Side-chain choices for an antibody Fv against ribonuclease H

This site on ribonuclease H from Candidatus Marinimicrobia mixes nonpolar side chains with charged groups and exposed backbone, spread over helices, strands and loops. A binder has to cover the greasy parts while leaving the polar groups either a partner or access to water.

Target sequence: MKTIYTDGSCKGNPGPGGWAVVMIDDSQTLQKYGGFDPDTTNNRMEISAAIAALKLLDRNESATIFTDSEYVKLGITQWLKNWKMKGWKTANKKSVKNQDLWQALDELNHSGIIWKYVAGHSGNDYNELCDQIAKGMIDAQGLGTDLLK

Starting Fv: VH: EVQLQESGPSLVKPSQTLSLTCSVTGDSLFFRVWSWIRKFPGNKLEYMGYINFPGITYYHPSLKSRISITRDTSKNQYYLQLNSVTTEDTATYYCASGVSNVWGAGTTVTVSS VL: DIVLTQSPATLSVTPGDSVSLSCRASQSVSILLHWYQQKSHESPRLLIKYASERLSGIPSRFSGSGSGTDFTLSINSVETEDFGMYFCQQGRGLPFTFGGGTKLEIK

A model of the two together, with the target as the first chain:
Amino acid sequence: MKTIYTDGSCKGNPGPGGWAVVMIDDSQTLQKYGGFDPDTTNNRMEISAAIAALKLLDRNESATIFTDSEYVKLGITQWLKNWKMKGWKTANKKSVKNQDLWQALDELNHSGIIWKYVAGHSGNDYNELCDQIAKGMIDAQGLGTDLLK
Amino acid sequence: EVQLQESGPSLVKPSQTLSLTCSVTGDSLFFRVWSWIRKFPGNKLEYMGYINFPGITYYHPSLKSRISITRDTSKNQYYLQLNSVTTEDTATYYCASGVSNVWGAGTTVTVSS
Amino acid sequence: DIVLTQSPATLSVTPGDSVSLSCRASQSVSILLHWYQQKSHESPRLLIKYASERLSGIPSRFSGSGSGTDFTLSINSVETEDFGMYFCQQGRGLPFTFGGGTKLEIK
Repeated sequence: MKTIYTDGSCKGNPGPGGWAVVMIDDSQTLQKYGGFDPDTTNNRMEISAAIAALKLLDRNESATIFTDSEYVKLGITQWLKNWKMKGWKTANKKSVKNQDLWQALDELNHSGIIWKYVAGHSGNDYNELCDQIAKGMIDAQGLGTDLLK
Repeated sequence: EVQLQESGPSLVKPSQTLSLTCSVTGDSLFFRVWSWIRKFPGNKLEYMGYINFPGITYYHPSLKSRISITRDTSKNQYYLQLNSVTTEDTATYYCASGVSNVWGAGTTVTVSS
Repeated sequence: DIVLTQSPATLSVTPGDSVSLSCRASQSVSILLHWYQQKSHESPRLLIKYASERLSGIPSRFSGSGSGTDFTLSINSVETEDFGMYFCQQGRGLPFTFGGGTKLEIK
């Protein structure tokens, strides 16, 4: 079963942002991925990292996905069901923030995915590697970096 | 290394649709932001828009009613469609990786009857 | 839209001269200002990102400075291959915008 770490970062909020995925596959091989968005927010990059992690999986493949974003964790575990039932409106009848990304995540998510929280700056090596990759993607403006090798 | 190449017509008549293809080699479209930029006669550059990895687009407000950016990740290509062109759309069109880090060679499109 | 004003429009120099190109933004762009070179019949090439970070393979005679609204591209000892157009581009706010360019030409 694959184990995946995710992270997002943004220079300014809003501003240019990066996301990262570090995947440890069944053979214990480490794979690194990253991306860039020129005008985004921290929360949007955190959701984008989660989407990227899900896209790396085969349909119905089980995995554990770690995030250090409470926003992503709460969205997946608590908010999505309510938003879908209420037609993607908040209590004040406004559209859900980042609805576009949440809808994309919901289409990929399934019961075989275990979502876990890692506290930011907890000393976890893979979470710190994701942070480095996400920031490196901002610095490189989306071109590959040495961190992805 | 990333390489981008534009292809499409060099001449389009007013009121028609301009359709361009960007073919990408040396990188995958899957996790990147891909842009279209044009340069008018007189060296004015305009950032037209982009498509990001989830498939979400941004379009310049002046073009929003006429522009479409799409992609086909299986072909490693992304596309520009600009509807209802006028002579003011005559320009050199560039595709670019990221915001504007690496540019294609550019293709000159003339809009003329 | 954030307007970028480049000056001078044309800069005529002899190889070996040192020059500075100016880019001023109508509002703060922090360090989200990038510099491009475009030679005749070529596509633009990114020289400097984030105001001062030179890309790999760009000669050390190119340097960038500034933050906020006032930015400078400096070329120490211009070489014959440096003649062409130079553009600044802001990445702070959509729509992203470019300056009008500075033409660097031989005197």

All structures here are computed models of the complex, and the binding outcomes are predictions from them, with nothing measured. Binder residues are marked HC (heavy chain) or LC (light chain), and numbering is sequential along each chain shown. Each design makes one swap in the current lead, which is initially the starting Fv.

1. LC Y50V. This CDR-L2 tyrosine hydrogen-bonds to the backbone of target I138 and lies against I138, D139 and Q141. Predicted affinity rises sharply, and the design becomes the current lead. Valine only grazes target D139 and A140, but LC L32 and LC H34 now pack against target Q141, and LC L46 reaches target L143. HC R32 loses its hydrogen bond to the target G34 backbone. In this background, a smaller residue may let its neighbors settle closer.

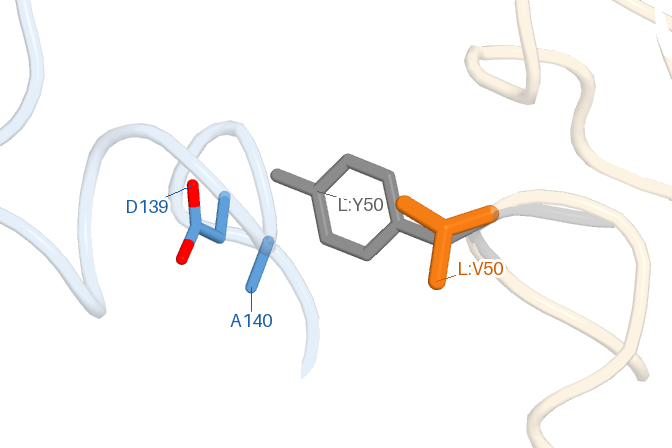
LC Y50V near target D139 and A140, with the old binder laid onto the new pose, the old side chain gray, the new one orange and target residues blue. In every panel, a dashed line is a polar contact in that particular model; the text counts only contacts that most of the models share.

2. HC P54I. The proline in CDR-H2 touches target L101. The swap is computed to be favorable and is carried forward. Isoleucine keeps that contact and extends to target S48 and I51, probably filling a largely nonpolar space between helices more completely. Elsewhere, HC R32 gains a salt bridge to target D146, while HC N52 loses its hydrogen bond to target D37.

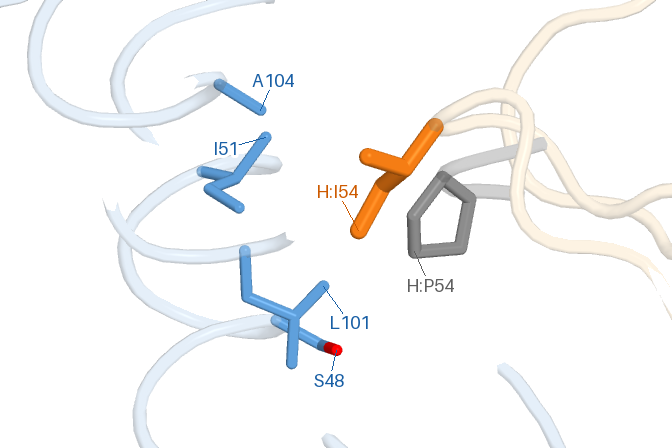
HC P54I with target S48, I51, L101 and A104.

3. LC L94E. The CDR-L3 leucine rests on target P38 and D39. Predicted affinity falls steeply, so leucine stays. Glutamate gives up that packing and puts its carboxylate beside target D39, and the HC R32 salt bridge also disappears. Charge repulsion on top of lost nonpolar contact is the likely cost.

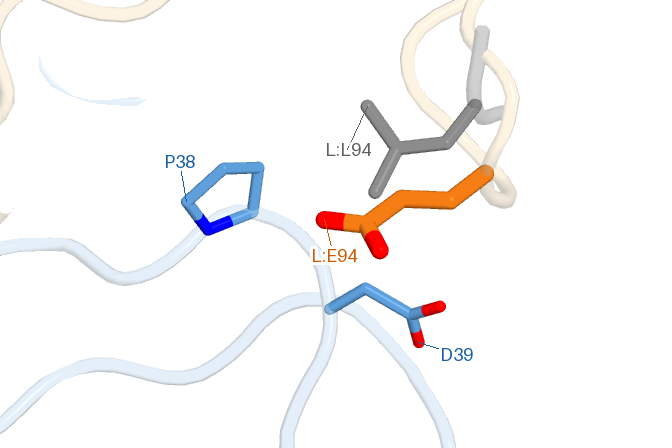
LC L94E beside target P38 and D39.

4. LC V50Y. The valine, now touching target A140, reverts to tyrosine. Predicted affinity is about the same, and the current lead keeps valine. The pose shifts, and tyrosine regains its hydrogen bond to the target I138 backbone and its contacts with target D139 and Q141, while HC Y50 loses a hydrogen bond to target D37. Tyrosine is thus tolerated once HC I54 is present, which suggests that the large gain in design 1 depends on context.

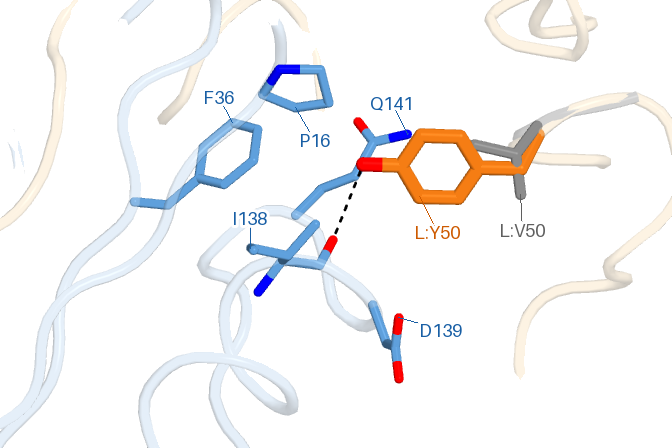
LC V50Y near target I138, D139 and Q141, with the old binder laid onto the new pose.

5. LC S30G. This CDR-L1 serine makes no lasting contact with the target. The swap is computed to be neutral and is not kept. Glycine makes none either, as seems reasonable for a position outside the interface. The salt bridge from HC R32 to target D146 is lost without evident cost, so it probably contributes little.

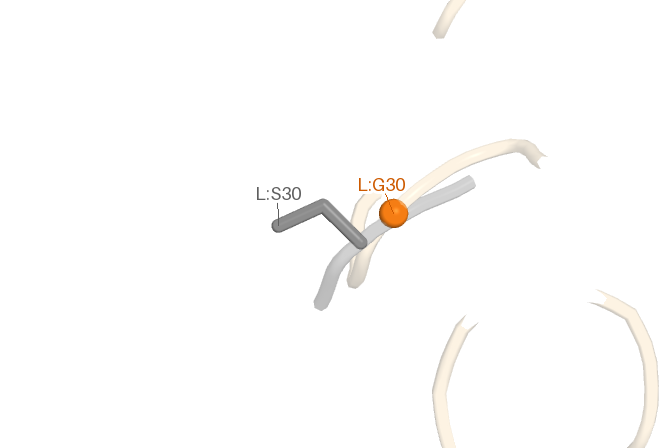
LC S30G, with no target residue close enough to be drawn.

6. LC H34Y. The histidine in CDR-L1 sits against target L143. Predicted affinity holds level, and histidine is retained. In a shifted pose, tyrosine hydrogen-bonds to the target D139 backbone and touches target Q141. HC V99 gains a backbone hydrogen bond with target Q141, but HC N101 loses its bond to target G144. The gains and losses appear to cancel.

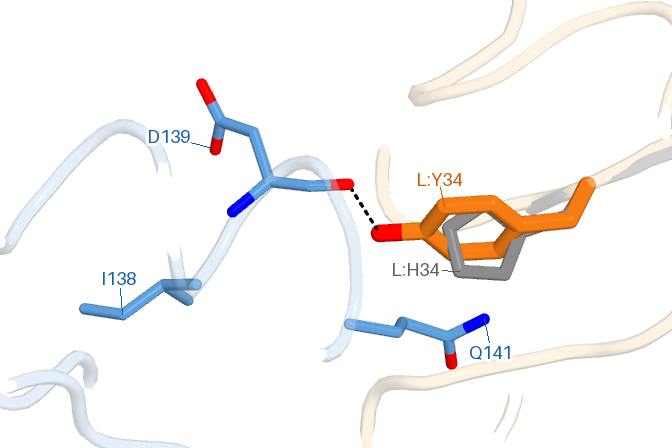
LC H34Y with target I138, D139 and Q141, the old binder laid onto the new pose.

7. HC S100G. The CDR-H3 serine only brushes target L143. Predicted affinity rises, and glycine joins the current lead. It is just as marginal a partner for target L143, and no new interaction appears, so the contacts do not explain the gain. Glycine might allow the loop a more comfortable backbone conformation.

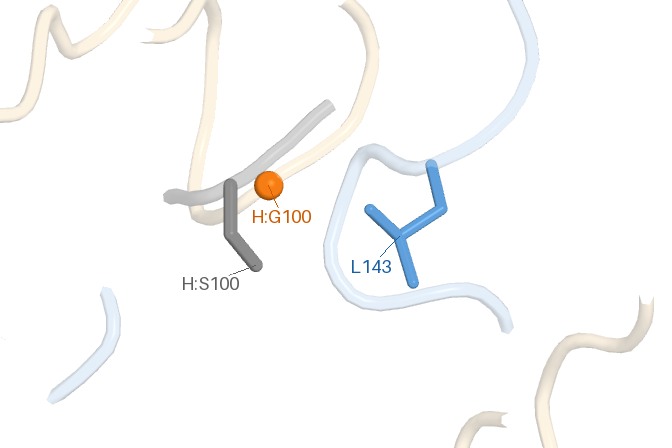
HC S100G next to target L143.

8. HC F53Y. This CDR-H2 phenylalanine lies among target W19, S48, A52 and K55. The swap is computed to be unfavorable and is dropped. Tyrosine hydrogen-bonds to target S48 and touches M45, but leaves target W19, A52 and K55, and neighboring HC I54 loses target S48 and I51. Satisfying the hydroxyl seems to pull the ring out of its nonpolar seat, at a price the hydrogen bond does not repay.

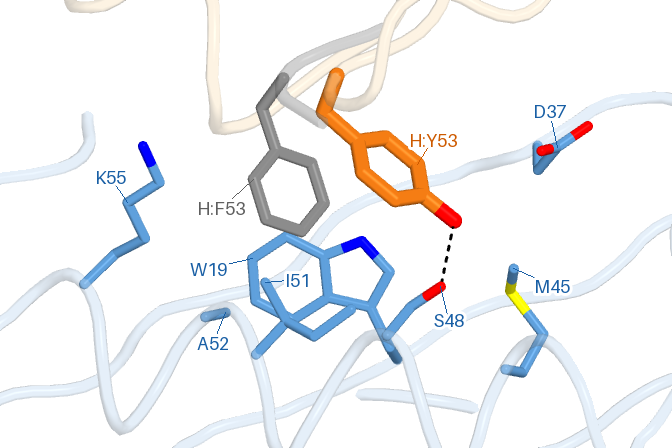
HC F53Y among target W19, M45, S48, A52 and K55.

9. HC F31Q. The ring in CDR-H1 covers target W19, Y33, A52 and L56. Predicted affinity falls, leaving the current lead unchanged. Glutamine holds on to target Y33 alone. A flexible polar amide is presumably a poor substitute for a broad hydrophobic face on this aromatic and aliphatic patch.

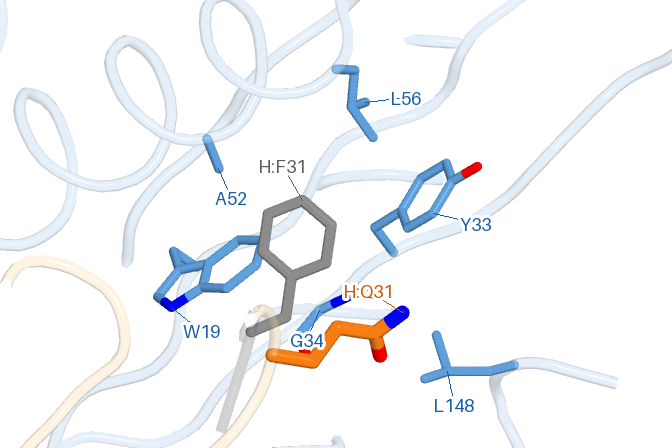
HC F31Q with target W19, Y33, A52 and L56.

10. HC I54L. The isoleucine contacts target S48, I51 and L101. With its isomer in place, predicted affinity falls, so isoleucine remains. Leucine touches the same residues, and the contacts alone do not account for the difference. Shape may matter here, since isoleucine branches closer to the backbone and places its methyl groups differently.

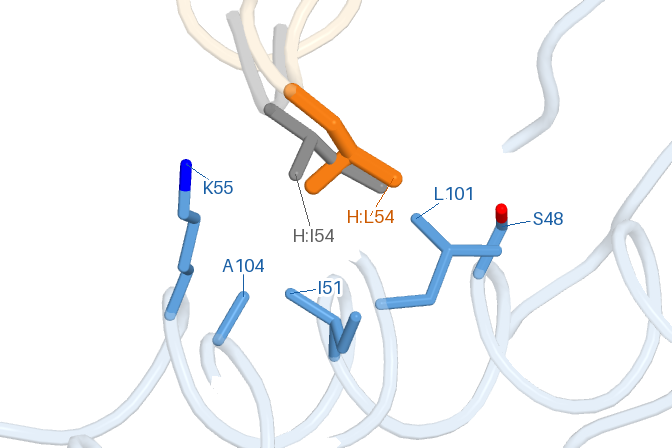
HC I54L against target S48, I51 and L101.

11. HC F53G. The phenylalanine is again the one seated on target W19, S48, A52 and K55. This swap is computed to be strongly unfavorable and is discarded. Glycine has no stable hold on the target, and HC V99 also loses target F36. Removing the ring probably leaves a hydrophobic surface uncovered. Together with design 8, this argues for a bulky side chain without a polar tip.

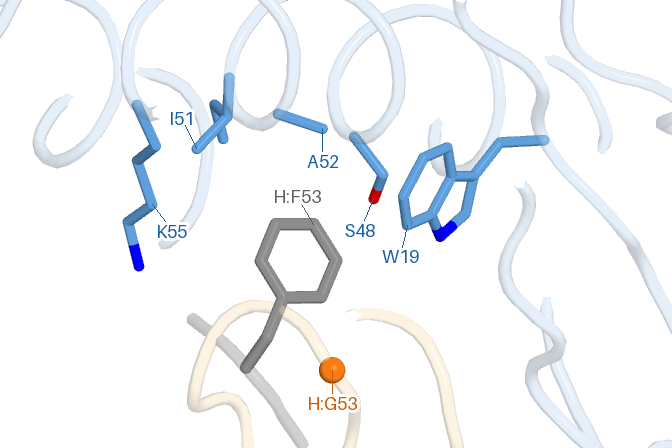
HC F53G with target W19, S48, I51, A52 and K55.

12. LC L55F. The CDR-L2 leucine makes only glancing contact with target G144. Predicted affinity falls, and the swap is left out. Phenylalanine engages that glycine no better, while HC F53 loses target S48 and HC V99 loses target F36. The local contacts offer no explanation, though the extra bulk may disturb how the heavy chain sits.

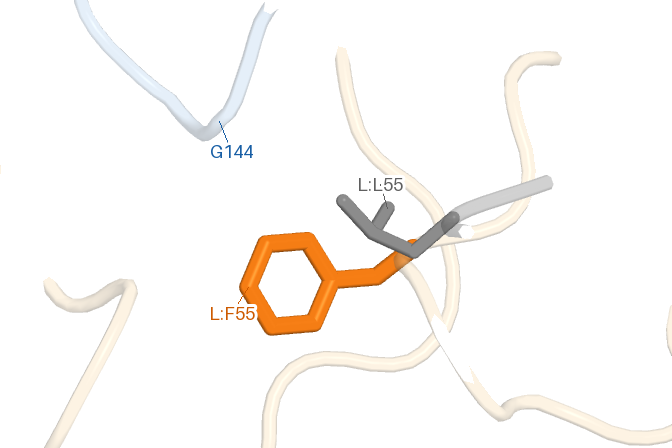
LC L55F near target G144.

13. LC K49F. This framework lysine lies along target L143 and hydrogen-bonds to its backbone. The swap is computed to be favorable, and the design takes over as the current lead. Phenylalanine gives up the hydrogen bond but spreads over target A140, L143 and G144, and HC F31 picks up target K55. An uncharged, nonpolar side chain likely suits this stretch better because it avoids the cost of partly burying a charge.

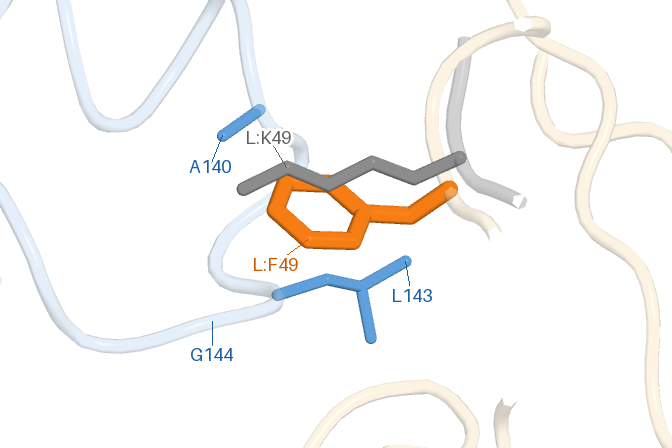
LC K49F with target A140, L143 and G144.

14. HC I56G. The isoleucine in CDR-H2 leans on target L101. Predicted affinity hardly moves, and isoleucine is kept. Glycine loses that contact and HC F53 loses target A52 and K55, while HC F30 gains target K55 and HC R32 gains target L147. The position may be dispensable because HC I54 also covers target L101, or the new contacts may compensate.

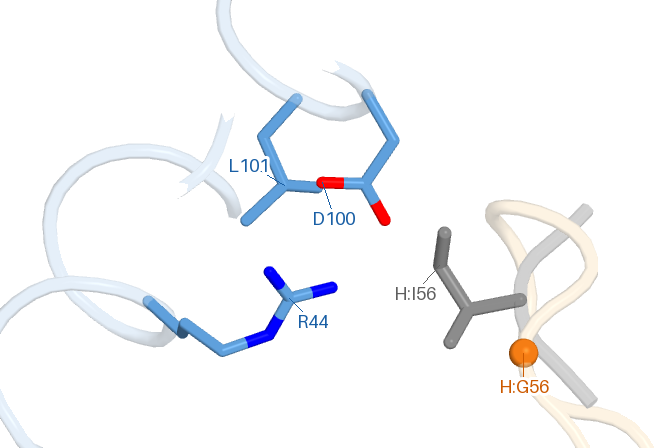
HC I56G near target R44, D100 and L101.

15. LC R92N. In the current lead, this CDR-L3 arginine has no persistent partner on the target. The swap is computed to make little difference and is not adopted. Asparagine finds no partner either, which suggests that the position faces solvent and that its charge matters little.

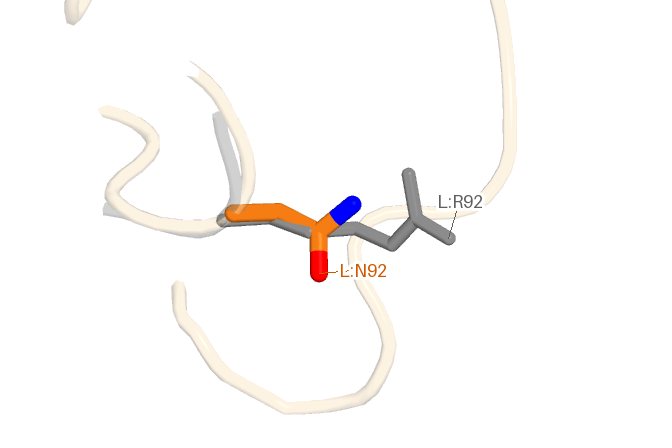
LC R92N, with no target residue near enough to be shown.

16. LC F49I. The phenylalanine spans target A140, L143 and G144. Predicted affinity is essentially unchanged, and phenylalanine stays. Isoleucine touches only target L143, and LC V50 loses target A140. Since the smaller side chain does about as well, the gain in design 13 probably owes more to replacing lysine with a hydrophobe than to the ring itself.

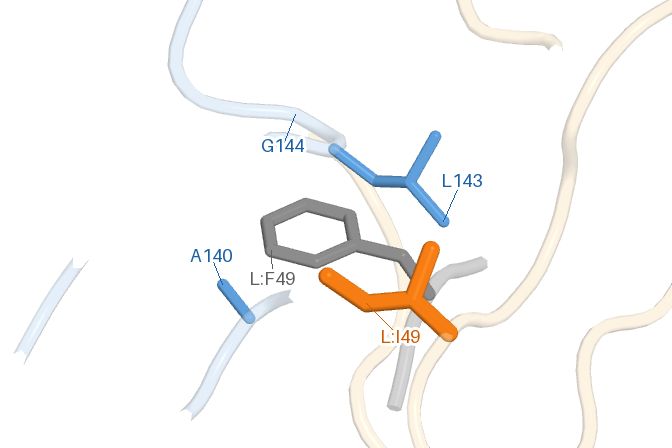
LC F49I beside target A140, L143 and G144.

The best design overall is design 13, which carries HC P54I + HC S100G + LC K49F + LC Y50V. Its predicted affinity is far above that of the starting Fv, and its interface is modeled with confidence.

Final Fv: VH: EVQLQESGPSLVKPSQTLSLTCSVTGDSLFFRVWSWIRKFPGNKLEYMGYINFIGITYYHPSLKSRISITRDTSKNQYYLQLNSVTTEDTATYYCASGVGNVWGAGTTVTVSS VL: DIVLTQSPATLSVTPGDSVSLSCRASQSVSILLHWYQQKSHESPRLLIFVASERLSGIPSRFSGSGSGTDFTLSINSVETEDFGMYFCQQGRGLPFTFGGGTKLEIK

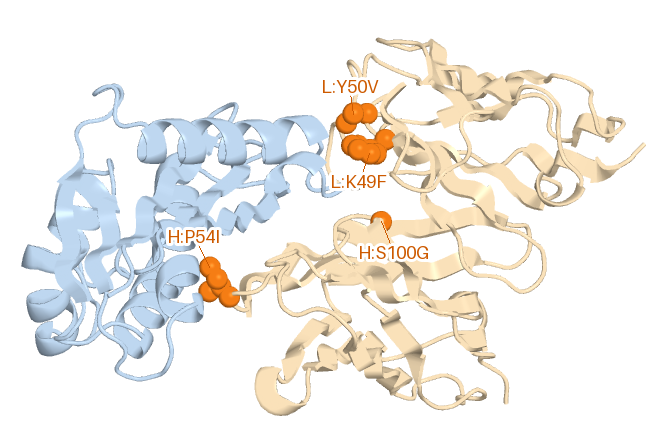
The whole final complex, with the target pale blue, the binder pale orange and the side chains that differ from the start as orange spheres.

On the heavy chain, the predictions favor a closely fitted hydrophobic cluster. That means phenylalanine at HC 31 and HC 53 over the patch around target W19 and A52, and isoleucine, in preference to proline or leucine, at HC 54 against target S48, I51 and L101. Glycine is favored over serine at HC 100, for reasons the contacts leave open.

On the light chain, they favor leucine at LC 94, which joins LC F96 and HC Y50 around target P38, and a nonpolar residue at LC 49 against target L143. Valine suits LC 50, although tyrosine does about as well in a later background. The final model also has hydrogen bonds from HC Y50 to target D37, from LC H34 and LC G91 to target Q141, and from HC N101 to the target G144 backbone.

The predictions argue against a negative charge beside target D39, a polar replacement for HC F31 or HC F53, removal of the HC 53 ring, and phenylalanine at LC 55. At this site, they give little reason to trade good nonpolar packing for an extra hydrogen bond.